# Mutating an antibody Fv against a muconolactone Delta-isomerase family protein

The target is a muconolactone Delta-isomerase family protein from Micromonospora.

Target sequence: MEFFVDMVTTVPEGTSEDEVADMRTREAARSAQLTAQGNLLRLWRPPLAPGEWRTWGLFRADDADQLETVLASMPLRAWRRETVTPLTPHPNDPGPPAR

Starting Fv, numbered sequentially along each chain: VH: QVQLQESGPGLVAPSQSLSITCTVSGFSLTKHGVNWVRQPPGKGLEWLGMIRKSGNKNYNSALKSRLSISKDNSKSQVFLKMNSLHTDDTARYYCAREDLGFIDYWGQGTTVTVSS VL: DIVLTQSPASLSASVGETVTITCRASGNKNVPIAWYQQKQGKSPQLLVYYTDVPADGVPSRFSGSGSGTQYSLKINSLQPDDFGSYYCQHQVFKHTFGGGTKLEIK

A model of the two together, with the target as the first chain:
Amino acid sequence: MEFFVDMVTTVPEGTSEDEVADMRTREAARSAQLTAQGNLLRLWRPPLAPGEWRTWGLFRADDADQLETVLASMPLRAWRRETVTPLTPHPNDPGPPAR
Amino acid sequence: QVQLQESGPGLVAPSQSLSITCTVSGFSLTKHGVNWVRQPPGKGLEWLGMIRKSGNKNYNSALKSRLSISKDNSKSQVFLKMNSLHTDDTARYYCAREDLGFIDYWGQGTTVTVSS
Amino acid sequence: DIVLTQSPASLSASVGETVTITCRASGNKNVPIAWYQQKQGKSPQLLVYYTDVPADGVPSRFSGSGSGTQYSLKINSLQPDDFGSYYCQHQVFKHTFGGGTKLEIK
């Protein structure tokens, strides 16, 4: 199944720039693993207000419980609020781009 | 081959200070952080603190007033200092390498006994 | 600060059994965790990181998972060498350990 996940990140007060940089590095490493596993398909930056940290993601998991395990494994989860929308295939879905 | 080795005083009197040196090999302190963890006899693991590759530090909130962690990148050494020792500070003290938020290599640990 | 509560504190099992050890994070959210094994008289060793990723060289009978604020380490087909203590740890900057679970032979 595919899921659209709206991920809003809020850095806790008192977090140093070094700690934020470290979390970004961990998140990138984990995202690469999830991509290789087929659980993370796409990431986008939506239109953002000044100072906003928000990411839209397209995830793949067997069910909502596996998706929760995937999201819970991500380093930024500790600073994140997530809204999950399960997706159903559309009969007119064009599929992957032809080459 | 990543290695960490702790060297400490063995026996220390109450109210004195503890100093432990962690000597590392097989990696650079400019590329990995190091954690300090202790284990009292027959008890669980207690995280003491860490020094990140940048030199910035994080400490266990309950112990922060008594702890100091530092390093010398050129000597491949990390230092733990703990002031105002109690008999409850008797433990095996470990240094351990961090990678991406987890500990992947541990030293053998050194036992410190706080006793009159 | 995130507090990790492990259960059970001790567990008796026989060789060949399957056991599950749990770790619960305080607060409203899961965090990534690691699992460590400590055999008697030895230093801890990493088993699982990022909640469900096995460390290099860890047998496939060890698996991690998470749901809500609860995490599990599952050990299938216990071997004699698996008896010892197990600790969970969260991977945020103040690396807090759970209280541990002692796995003993029945």
């Amino acid at each position: 199944m595919e899921f659209f996940v709206d991920m809003v990140t809020t850095v806790p007060e008192g977090t140093s720039e070094d700690e934020v940089a470290d979390m970004r590095t961990r998140e990138a490493a984990r995202s690469a693993q999830l991509t290789a596993q087929g659980n993370l398909l796409r990431l986008w930056r939506p239109p953002l207000a000044p100072g906003e940290w928000r990411t839209w993601g397209l995830f793949r998991a067997d069910d909502a419980d596996q998706l929760e395990t995937v999201l819970a494994s991500m380093p930024l989860r500790a600073w994140r609020r997530e809204t999950v929308t399960p997706l159903t295939p559309h009969p007119n879905d064009p599929g992957p781009p032809a080459r | 081959q990543v290695q960490l080795q702790e060297s400490g005083p063995g026996l220390v009197a109450p109210s004195q200070s503890l100093s432990i040196t962690c000597t590392v090999s097989g990696f650079s302190l400019t590329k990995h952080g190091v954690n300090w963890v202790r284990q009292p006899p027959g008890k669980g693991l207690e995280w003491l603190g860490m020094i990140r590759k940048s030199g910035n530090k994080n400490y266990n909130s309950a112990l922060k007033s008594r702890l100091s962690i530092s390093k010398d990148n050129s000597k491949s050494q990390v230092f733990l200092k703990m002031n105002s020792l109690h008999t409850d500070d008797t433990a095996r003290y470990y240094c351990a390498r961090e990678d991406l938020g987890f500990i992947d290599y541990w030293g053998q640990g050194t036992t410190v006994t706080v006793s009159s | 600060d995130i507090v990790l509560t492990q259960s059970p504190a001790s567990l008796s099992a026989s060789v060949g059994e399957t056991v599950t050890i749990t770790c619960r994070a305080s607060g409203n959210k899961n965090v990534p965790i690691a699992w460590y094994q400590q055999k008697q008289g030895k230093s801890p060793q990493l088993l699982v990181y990022y909640t469900d990723v096995p460390a290099d060289g860890v047998p496939s009978r060890f698996s991690g998972s998470g749901s809500g604020t609860q995490y599990s380490l599952k050990i299938n087909s216990l071997q004699p060498d698996d008896f010892g203590s197990y600790y969970c740890q969260h991977q945020v900057f103040k690396h807090t350990f759970g209280g541990g679970t002692k796995l003993e032979i029945k």

The structures here are computed, and every effect on binding is a prediction rather than a measurement.

## 1. VH S54→R

With S54→R in CDR-H2, predicted affinity falls sharply. The serine hydrogen-bonds to target D18, and an arginine might seem a natural partner for that carboxylate, but the variant cannot be placed on the target with confidence. The site may have room only for a short side chain.

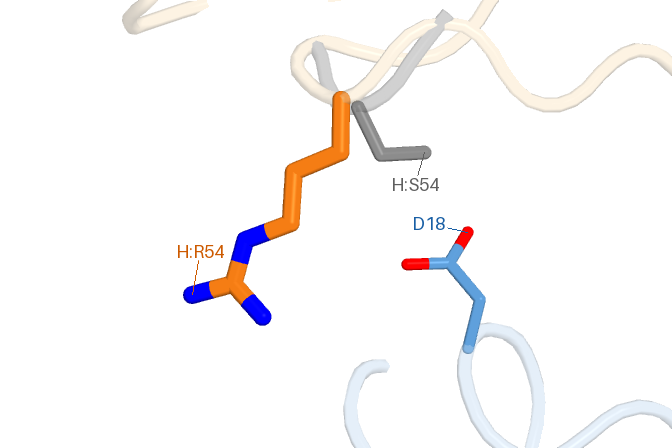
VH S54→R near target D18, overlaid on the earlier design's pose, with the old side chain gray, the new one orange and target residues blue. The close-ups each come from a single predicted structure, whose polar contacts are dashed; the text goes by what most predictions agree on, which may be fewer bonds.

## 2. VH L100→Y

L100→Y in CDR-H3 also brings a large fall in predicted affinity. The leucine lies against R26 and A29 on a target helix, whereas the tyrosine variant has no reliable binding mode. A longer, rigid ring probably fits poorly so close to the helix.

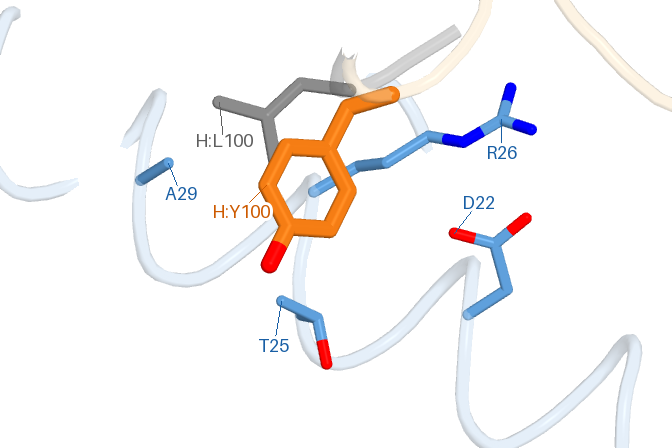
VH L100→Y, overlaid on the earlier design's pose, with target D22, T25, R26 and A29.

## 3. VL D52→R

When CDR-L2 takes D52→R, predicted affinity falls steeply. The aspartate forms a salt bridge with target R30, and reversing its charge leaves the modeled complex uncertain. The likely cause is that an attraction becomes a repulsion between two arginines. The starting design remains the running best.

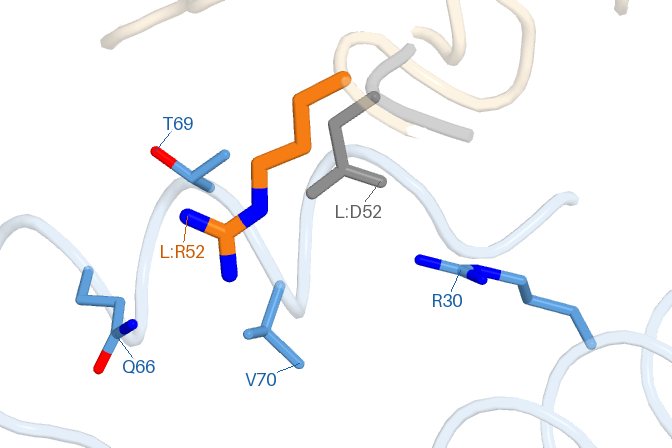
VL D52→R with target R30, Q66, T69 and V70.

## 4. VL T51→I

Predicted affinity rises with T51→I in CDR-L2, and this variant becomes the running best. Threonine touches target S73, while isoleucine reaches A72 as well. It keeps the β-branched shape but offers more nonpolar surface, which should suit the alanine methyl group. That apparently outweighs a lost contact between VL P32 and target P75.

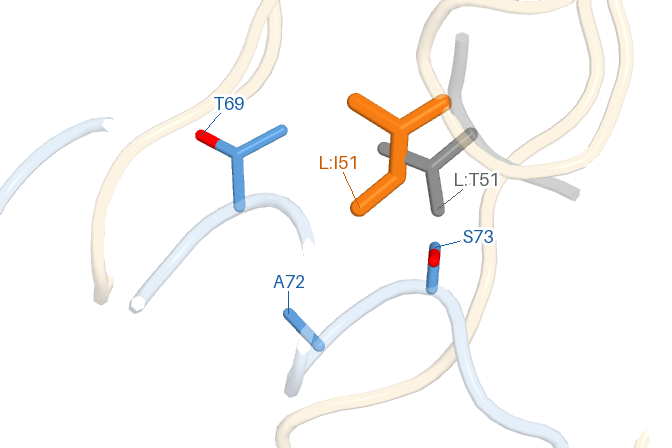
VL T51→I with target T69, A72 and S73.

## 5. VH N56→G

N56→G in CDR-H2 makes predicted affinity rise again, and it is carried forward. Both residues only graze target D18, so local contacts do not explain the gain. On the other chain, VL K29 picks up a hydrogen bond to the backbone of target R80, perhaps because the Fv settles a little differently.

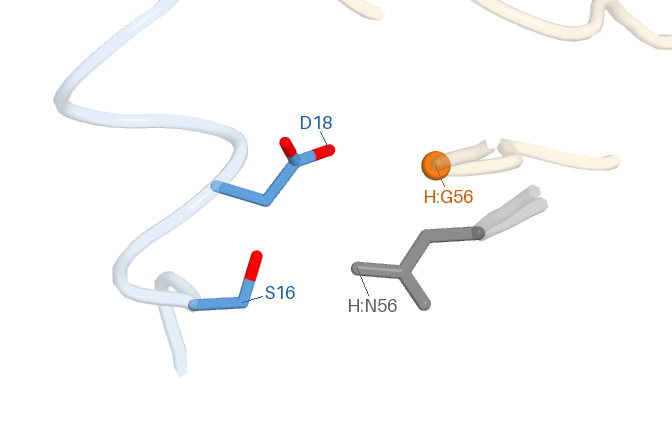
VH N56→G with target S16 and D18.

## 6. VL N30→L

For N30→L in CDR-L1, predicted affinity rises, giving a new running best. Leucine keeps the asparagine's contact with target A72 and adds a backbone hydrogen bond to R77. Around it, VL K29 bonds to the backbone of target R77, VL V31 meets target A78, and VL V92 gains a backbone hydrogen bond to target R26. A leucine side chain cannot form hydrogen bonds, so it may help by seating the loop more snugly.

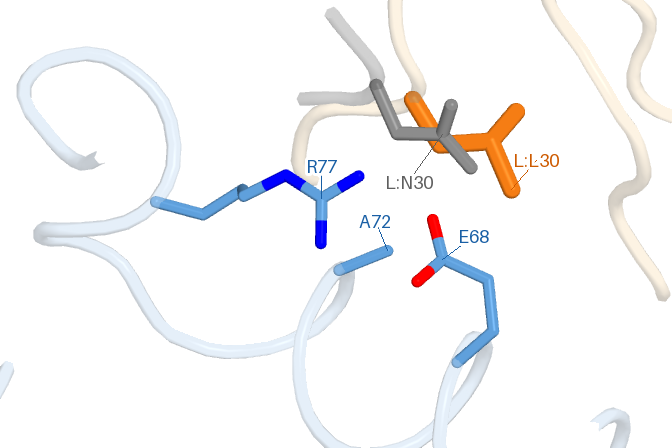
VL N30→L with target E68, A72 and R77.

## 7. VH R52→Y

After R52→Y in CDR-H2, predicted affinity falls a long way. The arginine makes a salt bridge with target D18 and rests against D22. Tyrosine keeps only the D22 contact, and the bond from VL V92 to target R26 disappears too. Target D18, E19 and D22 form an acidic patch, which a neutral ring probably complements much less well than a positive charge.

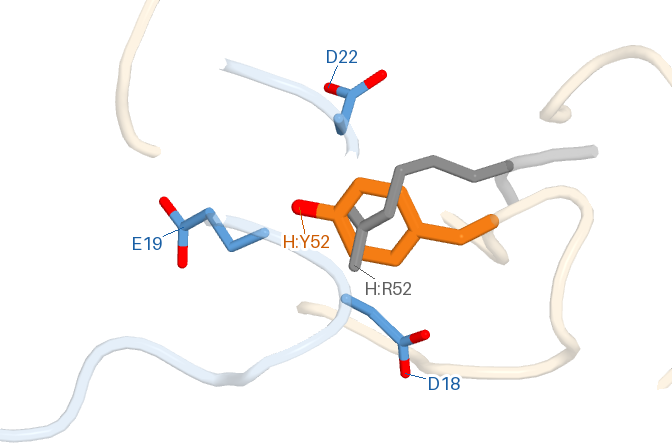
VH R52→Y with target D18, E19 and D22.

## 8. VL Y49→H and VL I51→Y

This variant combines Y49→H in the framework with I51→Y in CDR-L2, and predicted affinity falls heavily. Histidine gives up the tyrosine's hydrogen bond to target Q33 and finds no lasting partner. VL Y51 touches target T69 in place of A72 and S73. Elsewhere, VH R52 gains contact with target E19, while VL V92 loses its bond to target R26. Losing the isoleucine's fit is a plausible cause, but the two mutations cannot be separated.

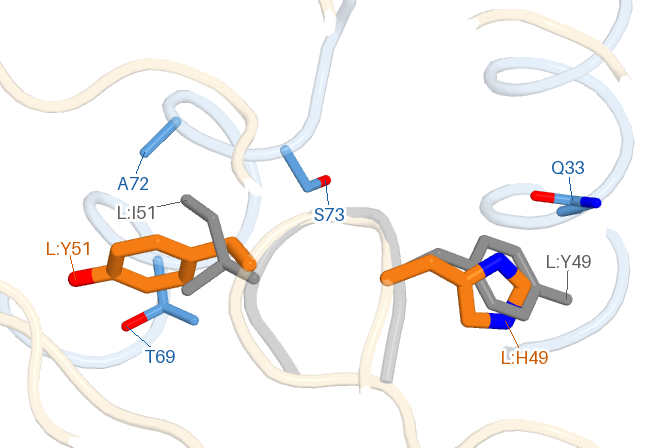
VL Y49→H and I51→Y with target Q33, T69, A72 and S73.

## 9. VL Y50→G

Y50→G in CDR-L2 produces a large fall in predicted affinity. The tyrosine leans on target R30, whereas glycine merely brushes S73. The cost could come from lost packing, from a more flexible backbone just before VL I51 and D52, or from both.

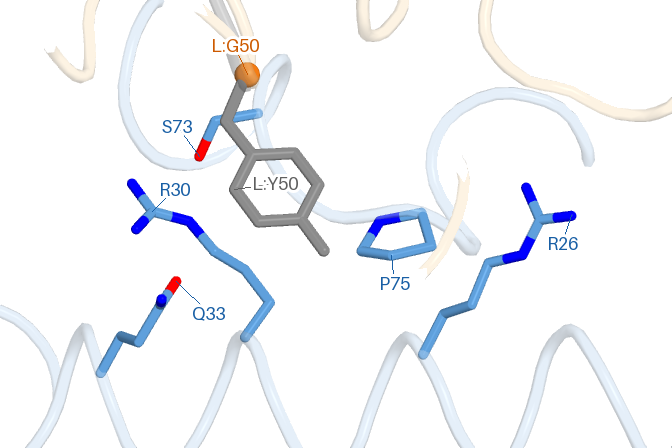
VL Y50→G with target R26, R30, Q33, S73 and P75.

## 10. VH G101→Y

Predicted affinity falls with G101→Y in CDR-H3. Glycine hardly reaches target R26, while tyrosine lies against A29 and Q33. Other contacts appear as well: VH R52 with target E19, VH L100 with target T25, and VL Y50 with target S73. VH E98 also moves clear of the like-charged target D22.

However, VL V31 loses target A78 and VH L100 loses target R26. The ring seems to shift the interface, and the contacts it displaces may be worth more than those it creates.

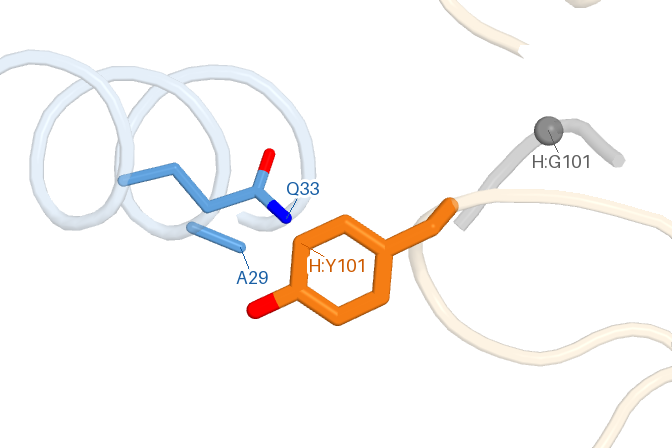
VH G101→Y with target A29 and Q33, the old binder overlaid on the new pose.

## 11. VL Y50→Q

With Y50→Q in CDR-L2, predicted affinity falls. Glutamine stays against target R30, as the tyrosine does, and adds a hydrogen bond to it, while VL P32 gains contact with target A72. These contacts do not account for the result. Possibly the new bond fails to repay the cost of ordering and desolvating a flexible amide.

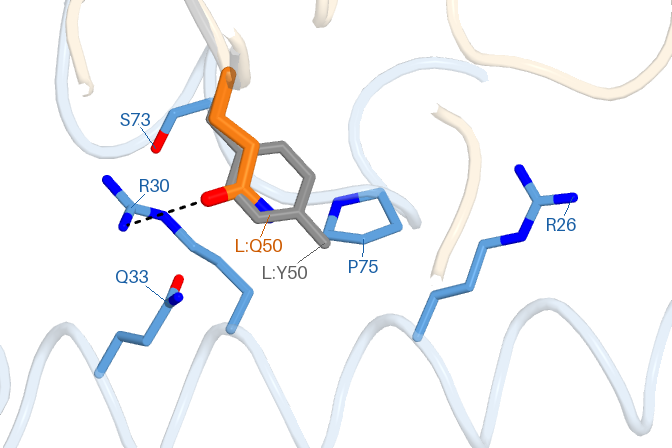
VL Y50→Q with target R26, R30, Q33, S73 and P75.

## 12. VH S54→T and VL Y50→A

Pairing S54→T in CDR-H2 with Y50→A in CDR-L2 leaves predicted affinity about level, so variant 6 remains the running best. Threonine preserves the serine's hydrogen bond to target D18. Alanine gives up the ring's packing and only skims target R30 and S73.

A ring at VL 50 is therefore not indispensable, at least in this pairing. Alanine may avoid both glycine's flexibility and glutamine's polarity, or the threonine may offset a loss.

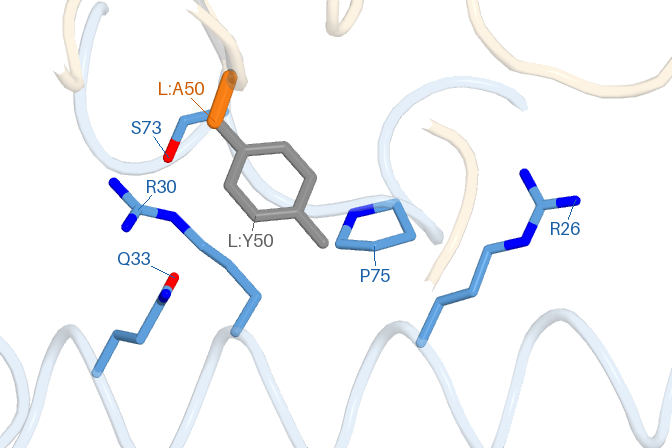
VL Y50→A with target R26, R30, Q33, S73 and P75.

## 13. VH R52→L and VL Y50→M

R52→L in CDR-H2 and Y50→M in CDR-L2 together make predicted affinity fall sharply. In the running best, VH R52 engages target D18 and D22, and VL Y50 meets target R30. The variant has no dependable placement to compare. Removing the positive charge would fit with variant 7, although the methionine may contribute.

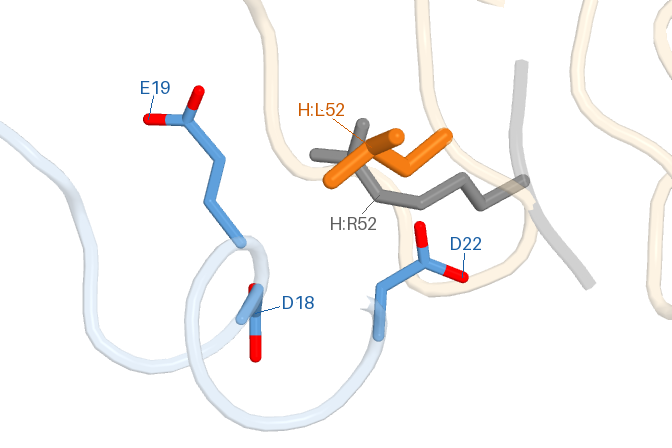
VH R52→L with target D18, E19 and D22.

## 14. VL Y49→R and VL F93→L

With Y49→R in the framework and F93→L in CDR-L3, predicted affinity rises, and both mutations enter the running best. Arginine drops the tyrosine's hydrogen bond to target Q33 and makes no persistent contact. Leucine keeps the phenylalanine's contact with target E19 but trades W79 for M23. VH L100 gains a backbone hydrogen bond to target R26, and VL Y50 reaches target S73.

Leucine may fit well beside the methionine, or the arginine may act indirectly. Neither mutation is tested alone, so the gain belongs to the pair.

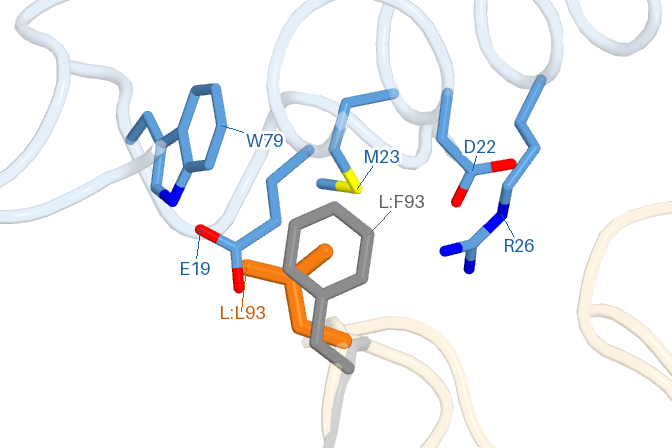
VL F93→L with target E19, D22, M23, R26 and W79.

## 15. VL L93→I

Predicted affinity is essentially unchanged by L93→I in CDR-L3, and the leucine stays. Isoleucine retains the contacts with target E19 and M23 and adds W79, to no evident benefit. The site appears to accept either branched aliphatic shape.

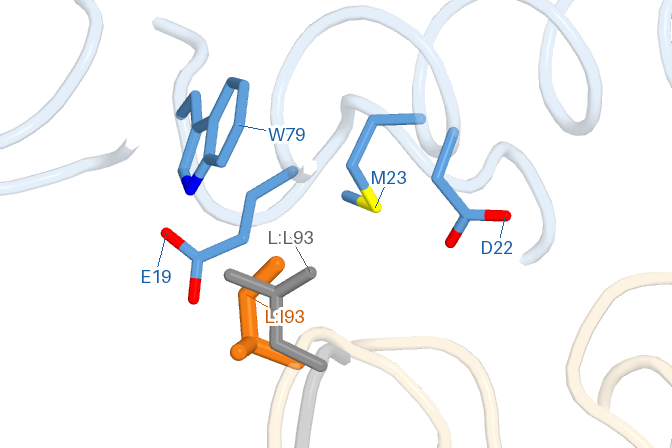
VL L93→I with target E19, D22, M23 and W79.

## The final design and what the predictions favor

The best design overall is variant 14, with predicted affinity far above the start and a confidently modeled interface. It carries VH N56→G together with VL N30→L, Y49→R, T51→I and F93→L.

Final Fv: VH: QVQLQESGPGLVAPSQSLSITCTVSGFSLTKHGVNWVRQPPGKGLEWLGMIRKSGGKNYNSALKSRLSISKDNSKSQVFLKMNSLHTDDTARYYCAREDLGFIDYWGQGTTVTVSS VL: DIVLTQSPASLSASVGETVTITCRASGNKLVPIAWYQQKQGKSPQLLVRYIDVPADGVPSRFSGSGSGTQYSLKINSLQPDDFGSYYCQHQVLKHTFGGGTKLEIK

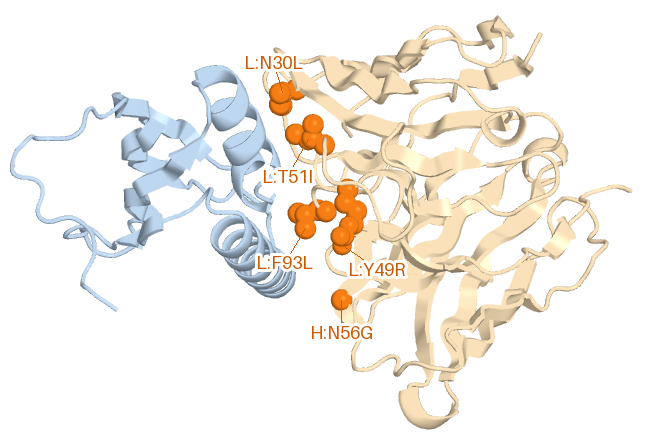
The final complex, with the target pale blue, the binder pale orange and the side chains that differ from the start as orange spheres.

The predictions favor matching the target's charges in two places. Its acidic patch calls for arginine at VH 52 and a small hydroxyl side chain at VH 54, both directed at target D18, with VH N58 bonding to target E19. Target R30 is well served by aspartate at VL 52.

Around these polar anchors, they favor medium-sized aliphatic side chains: leucine at VL 30 and isoleucine at VL 51 beside target A72, leucine at VH 100 against target R26 and A29, and leucine or isoleucine at VL 93 by target E19 and M23. Hydrogen bonds involving backbone atoms tie CDR-L1 to target R77 and R80, and both CDR3 loops to target R26. Glycine is preferred over the alternatives seen at VH 56 and VH 101. Tyrosine is the best-supported choice at VL 50, though alanine is tolerated alongside VH T54.

The predictions argue against removing the charge at VH 52, reversing it at VL 52, or placing glycine or glutamine at VL 50. They also disfavor arginine at VH 54 and tyrosine at VH 100, VH 101 and possibly VL 51, even where the larger side chain finds new contacts.